Scientist: The target is a winged helix-turn-helix transcriptional regulator from Actinomycetes, possibly just one domain of it: MIDPESAVPVYKQVARALRERIDDGRLQPGRPLPSELHLQQEFGVARDTVRRAIGHLAELGLVHTVPGRGTFVRAGHHVIDARPGMRVFARKASEAERARFDLSEGAFMLVAEAAGGEVEAWPAESAEVRIPE

The starting design is an 89-residue minibinder: SKRERLTKLIAKIIKKGMEFGNKLDKEFNAPITLVFPINIHFDKDTKELVLTVSVLLASAKDIPEEKQKEIYKKSEEFEKELEELVKEN

In silico complex, binder last:
Amino acid sequence: MIDPESAVPVYKQVARALRERIDDGRLQPGRPLPSELHLQQEFGVARDTVRRAIGHLAELGLVHTVPGRGTFVRAGHHVIDARPGMRVFARKASEAERARFDLSEGAFMLVAEAAGGEVEAWPAESAEVRIPE
Amino acid sequence: SKRERLTKLIAKIIKKGMEFGNKLDKEFNAPITLVFPINIHFDKDTKELVLTVSVLLASAKDIPEEKQKEIYKKSEEFEKELEELVKEN
């Protein structure tokens, strides 16, 4: 809840609320934040306050902004537990994936396809495939 | 342990595949899409995890057909290299 009487600037309170959602998984790595308009409405704050909050999160390395596409939660290290029936491969990341994950041209996605058809893709540079015990 | 060996082998195959794909992109000055599946399955006879690999050329758009044949040949050679790597481990 935003407290205008707090010694903590309002934009930092917004940033803290968003960081909590990143930390507890409500905002998933590699996924976009809600729009600036949605955040303005949710927190009852001005656009500049939302932009300052996002800027603060970007300075902390938690998000990145892609002009025209939005702001995305930065991907961290990811481990794929390999199991029988799973198919694992790497392919070049699409333009959208490079923007979404802040990847260089030529970057790869690591893709895991489970026996049930569930598919997961993650940047290869921050992913590991492990055979669990 | 075998688990650790297979984990390292998968990482090595992925690294070699990415290096090969990037080398092709540079050589032909065009984005070339390679897919190199690592299939993880259970051998019913031995009751062990087995890895198999293949290399597929998914796209060579905007490259002359004659050069596409060269890319396919290089991809087949790379596939054999990966298959030997799997057999050695």
């Amino acid at each position: 809840m935003i407290d205008p009487e707090s010694a903590v600037p309002v934009y930092k309170q917004v940033a803290r609320a968003l960081r909590e959602r990143i930390d507890d998984g409500r905002l998933q790595p590699g996924r976009p934040l809600p729009s600036e308009l949605h955040l303005q409405q949710e927190f009852g704050v001005a656009r500049d306050t939302v932009r300052r909050a996002i800027g603060h999160l970007a300075e902390l390395g938690l998000v990145h902004t892609v002009p025209g596409r939005g702001t995305f939660v930065r991907a961290g290290h990811h481990v794929i537990d390999a199991r029988p029936g799973m198919r694992v491969f790497a392919r070049k990341a699409s333009e959208a994936e490079r923007a979404r994950f802040d990847l260089s041209e030529g970057a790869f996605m690591l893709v895991a396809e489970a026996a049930g058809g569930e598919v997961e893709a993650w940047p290869a540079e921050s992913a590991e495939v492990r055979i669990p015990e | 342990s075998k688990r650790e060996r297979l984990t390292k082998l998968i990482a090595k195959i992925i690294k070699k595949g990415m290096e090969f794909g990037n080398k092709l992109d540079k050589e032909f000055n065009a984005p070339i899409t390679l897919v190199f599946p690592i299939n993880i399955h259970f051998d019913k006879d031995t009751k062990e995890l087995v890895l198999t690999v293949s290399v597929l050329l998914a796209s060579a758009k905007d490259i002359p057909e004659e050069k596409q044949k060269e890319i396919y040949k290089k991809s087949e050679e790379f596939e054999k290299e990966l298959e030997e790597l799997v057999k050695e481990n």

How does it sit?

Colleague: Its first helix lies along the target's I131, V129, L110 and F108, and binder N22 and D25 reach target K92. Its second strand pairs with the target's backbone at G85, M86 and V88. All structures and outcomes here are model predictions, so experiments might show different effects on binding.

Scientist: What does N39M do in the first trial?

Colleague: It ranks higher and becomes the incumbent. On the binder's second strand, asparagine only grazes target M86 and R87, whereas methionine rests against R87, probably suiting the nonpolar stretch of that arginine's side chain.

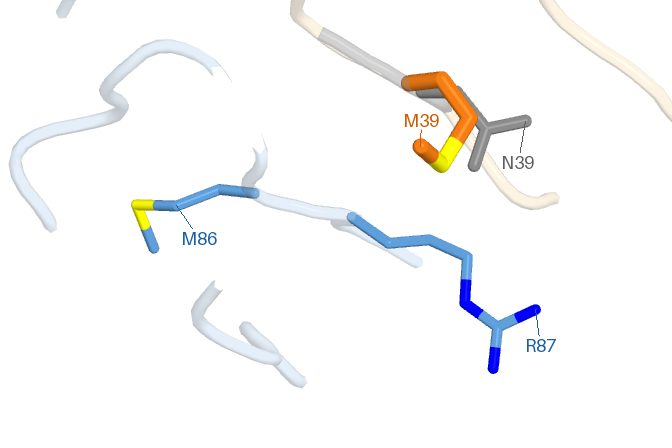
N39M near target M86 and R87, with the old side chain gray, the new one orange and target residues blue. These views use one predicted model apiece and draw its polar contacts as dashes; some don't hold up in repeat predictions, and the text doesn't count them.

Scientist: And F36L, in the loop before that strand?

Colleague: The modelled interaction gets weaker. Leucine keeps the contact with target A90 and adds a backbone hydrogen bond to it, and binder N22 gains one to target G106. But binder P37 leaves target R87, so the aromatic ring may help position this loop.

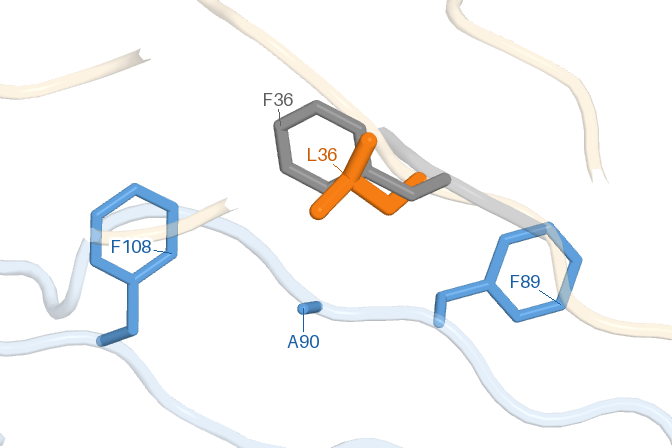
F36L with target F89, A90 and F108.

Scientist: What about R3I, at the start of the first helix?

Colleague: It ranks lower. Isoleucine still touches target I131 and E133, but arginine's hydrogen bond to the backbone of target P132 disappears, and binder T7 loses touch with target R130. The substitution seems to offer nothing in exchange.

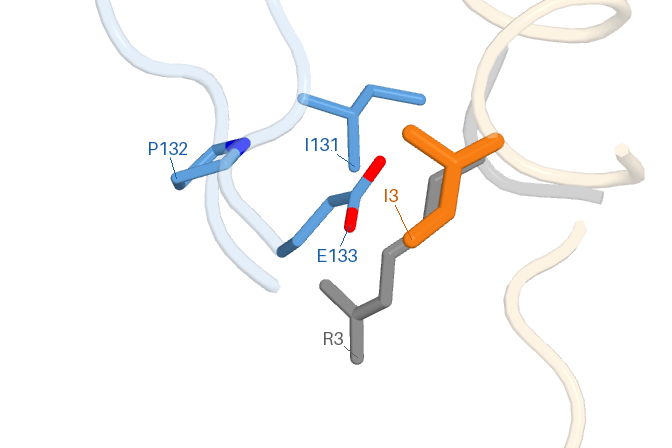
R3I with target I131, P132 and E133.

Scientist: One turn along, how does L6Y fare?

Colleague: It is predicted to be deleterious. Both leucine and tyrosine lean on target I131, so the contacts don't explain the drop. The larger, more polar ring may simply fit less well.

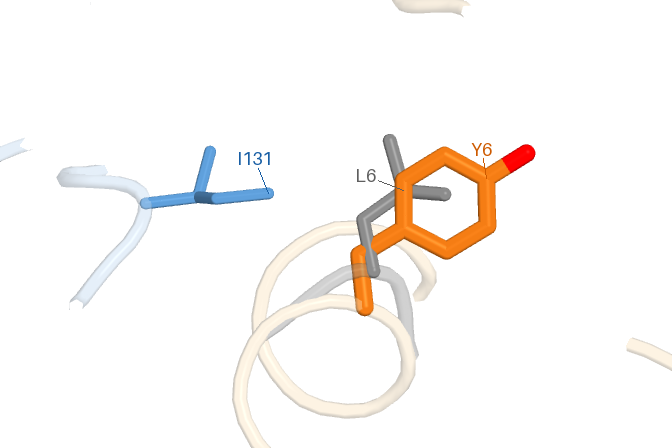
L6Y beside target I131.

Scientist: What happens with M18E, midway along the helix?

Colleague: The modelled interaction gets much weaker. Methionine touches target A90 and F108, while glutamate keeps only F108. Binder N22 and F36 gain contacts, but P37 and I40 lose some. Putting a charge on this nonpolar patch is probably costly.

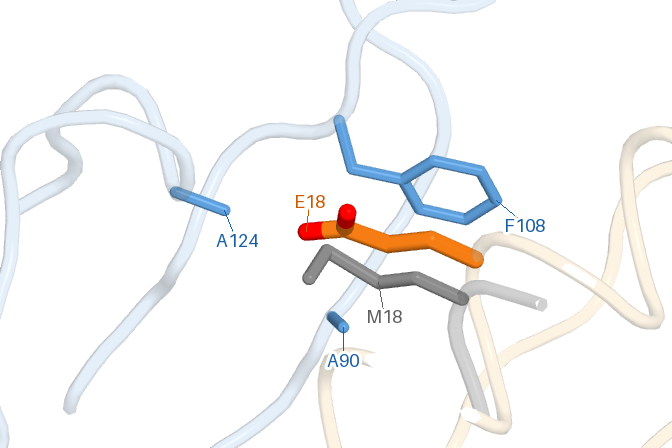
M18E with target A90, F108 and A124.

Scientist: And D25Y, farther down?

Colleague: That ranks lower than the incumbent. Aspartate forms a salt bridge with target K92, which tyrosine only brushes. Losing the charge pair is the likely cause.

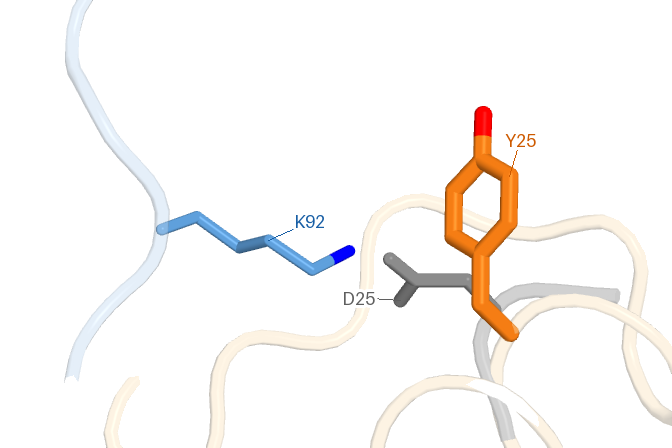
D25Y beside target K92.

Scientist: What does R3P do?

Colleague: It is predicted to be beneficial, and joins N39M in the incumbent. Proline keeps the contacts with target I131 and E133 and, like isoleucine, gives up the hydrogen bond to P132, so that bond is dispensable. Binder S1 now hydrogen-bonds to target E133, although binder E4 comes near that like charge and I40 leaves target A82. Proline often suits a helix's first turn and may steady this end.

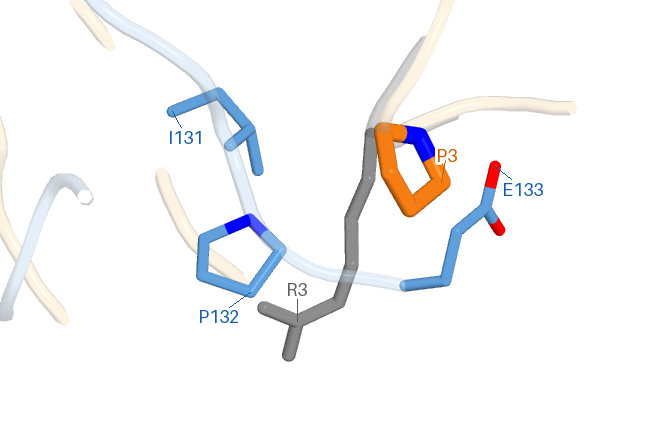
R3P with target I131, P132 and E133.

Scientist: How about M18K?

Colleague: It ranks far lower. Lysine touches target F108 just as methionine does, so the contacts alone don't account for it. Taken with glutamate, it suggests that this site disfavors charge of either sign.

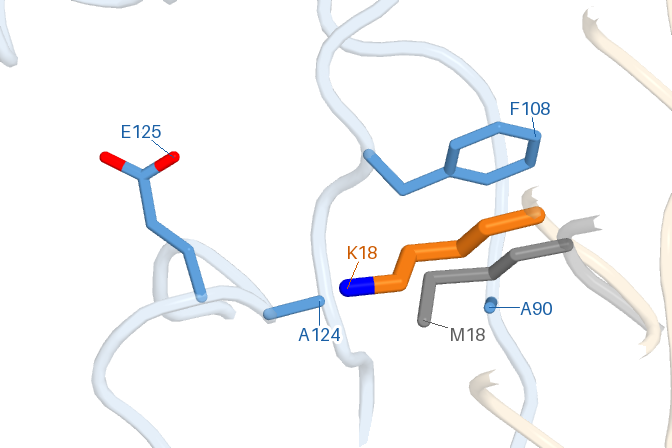
M18K with target A90, F108, A124 and E125.

Scientist: And M18W?

Colleague: It is predicted to be strongly deleterious. Tryptophan keeps target F108 and also reaches A124 and E125, but binder N22 loses its hydrogen bond to target K92. The site seems to need a slim, flexible side chain as well as an uncharged one.

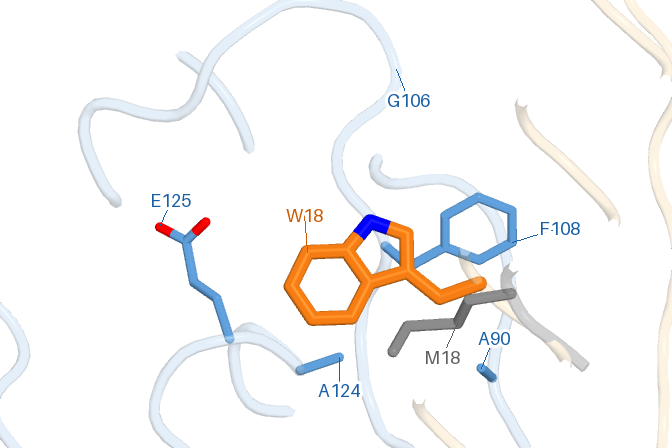
M18W with target A90, G106, F108, A124 and E125.

Scientist: What comes of D25P?

Colleague: The modelled interaction gets weaker. The salt bridge to target K92 goes, and proline makes no lasting contact with the target. As with tyrosine, the missing charge probably matters, and proline this far into a helix may also distort it.

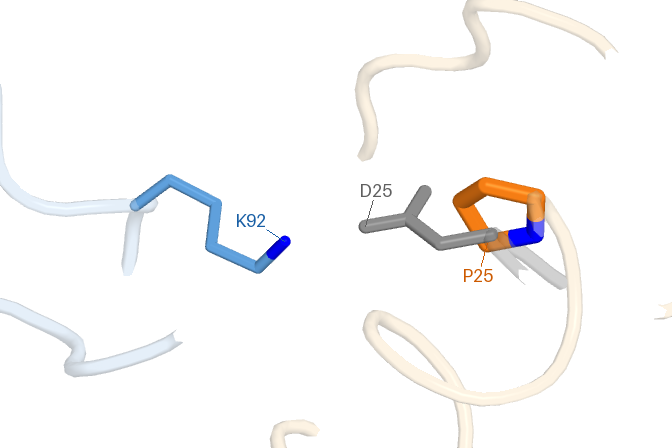
D25P near target K92.

Scientist: What about N22D, a turn earlier?

Colleague: It is predicted to be neutral, so the incumbent stays. The hydrogen bond to target K92 becomes a salt bridge, the contact with target F108 remains, and binder M18 picks up target A90. With binder D25 already paired to that lysine, another acid may add little.

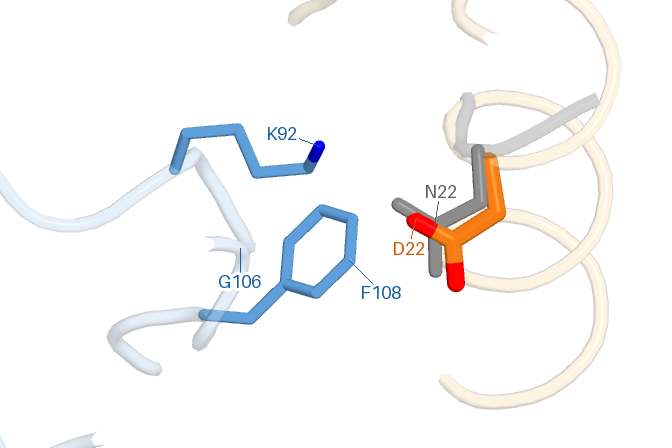
N22D with target K92, G106 and F108.

Scientist: How does T7E fare, back near the helix's start?

Colleague: It ranks far lower. Glutamate retains threonine's contact with target R130 and its hydrogen bond to the I131 backbone. It also leans on I131, and binder M39 gains target G85. However, binder S1 and P3 lose target E133, and I10 loses I131. The longer, charged side chain may unsettle the target's tail.

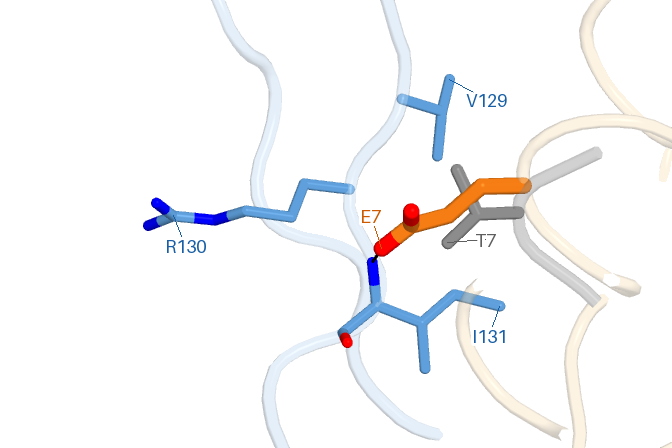
T7E with target V129, R130 and I131.

Scientist: And P3F?

Colleague: The modelled interaction gets much weaker. Phenylalanine adds target P132 to proline's contacts with I131 and E133, but binder S1 loses its hydrogen bond to E133. Together with isoleucine, this suggests that proline's advantage lies in its shape rather than in being nonpolar.

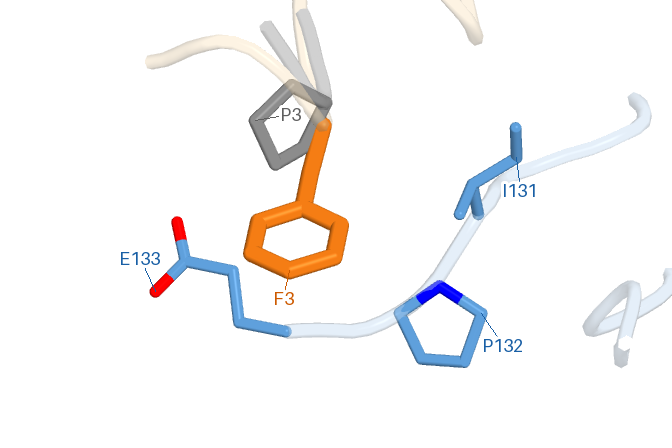
P3F with target I131, P132 and E133.

Scientist: On the second strand, what does I40W do?

Colleague: It ranks lower. With isoleucine, the backbone here hydrogen-bonds to target G85 and M86. Tryptophan touches target A82, R83, P84 and I131 instead, and those bonds vanish. Its bulk probably pries the paired strands apart.

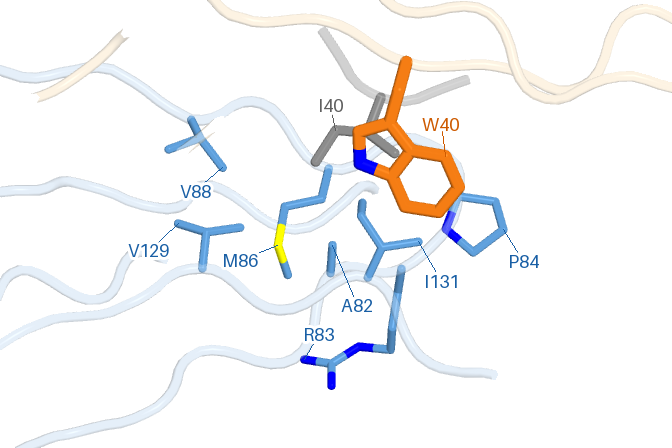
I40W with target A82, R83, P84, M86, V88, V129 and I131.

Scientist: What about G21S, in the first helix?

Colleague: It ranks higher and is carried into the incumbent. Glycine has no consistent target contact, while serine meets target F108. Binder M18 also gains target A90, and I40 regains target A82. A small side chain may fill a gap while making the helix less flexible.

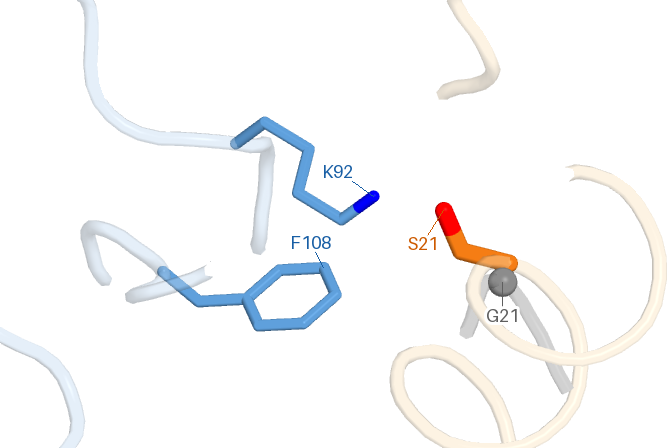
G21S with target K92 and F108.

Scientist: And K44P, in the loop after the second strand?

Colleague: It ranks about the same and isn't kept. Neither lysine nor proline stays in contact with the target, which probably explains the indifference.

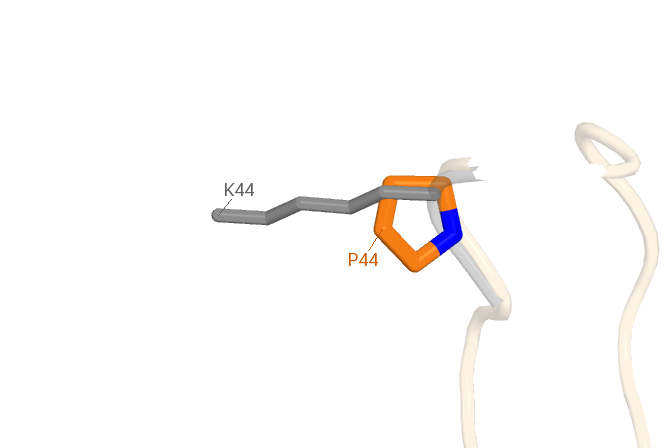
K44P, with no target residue close enough to be drawn.

Scientist: Which design is best overall?

Colleague: The one combining R3P, G21S and N39M, which ranks far higher than the start and has a confidently predicted interface: SKPERLTKLIAKIIKKGMEFSNKLDKEFNAPITLVFPIMIHFDKDTKELVLTVSVLLASAKDIPEEKQKEIYKKSEEFEKELEELVKEN

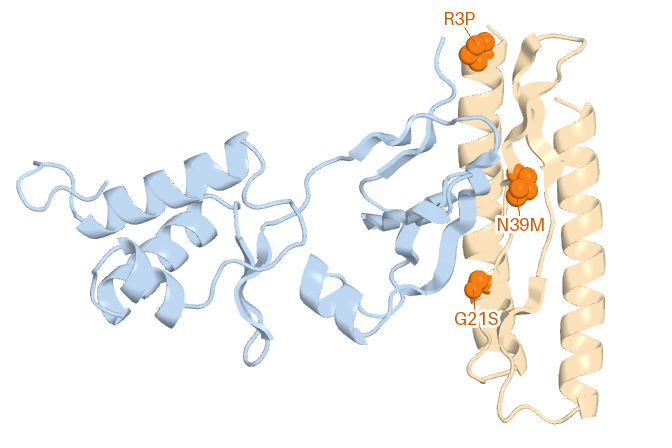
The final complex, with the target pale blue, the binder pale orange and side chains that differ from the start as orange spheres.

Scientist: So what does this target want from a binder?

Colleague: The predictions favor a helix that follows its nonpolar surface and a strand that pairs with its edge. At the target's tail, around I131 and E133, they favor proline at binder position 3, leucine at 6 and the compact threonine at 7. Binder I10 and I14 also line the interface, though neither is varied here. Against target A90 and F108, they favor flexible, nonpolar M18 and small S21. Target K92 prefers an acid at binder position 25 and accepts asparagine or aspartate at 22.

In the binder's loop and strand, they favor aromatic F36, methionine at 39 against target R87, and intact backbone pairing through I38 and I40. The things to avoid are charge at 7 or 18, bulky rings at 3, 6, 18 or 40, and losing the salt bridge at 25. Extra contacts tend not to help when they displace existing hydrogen bonds.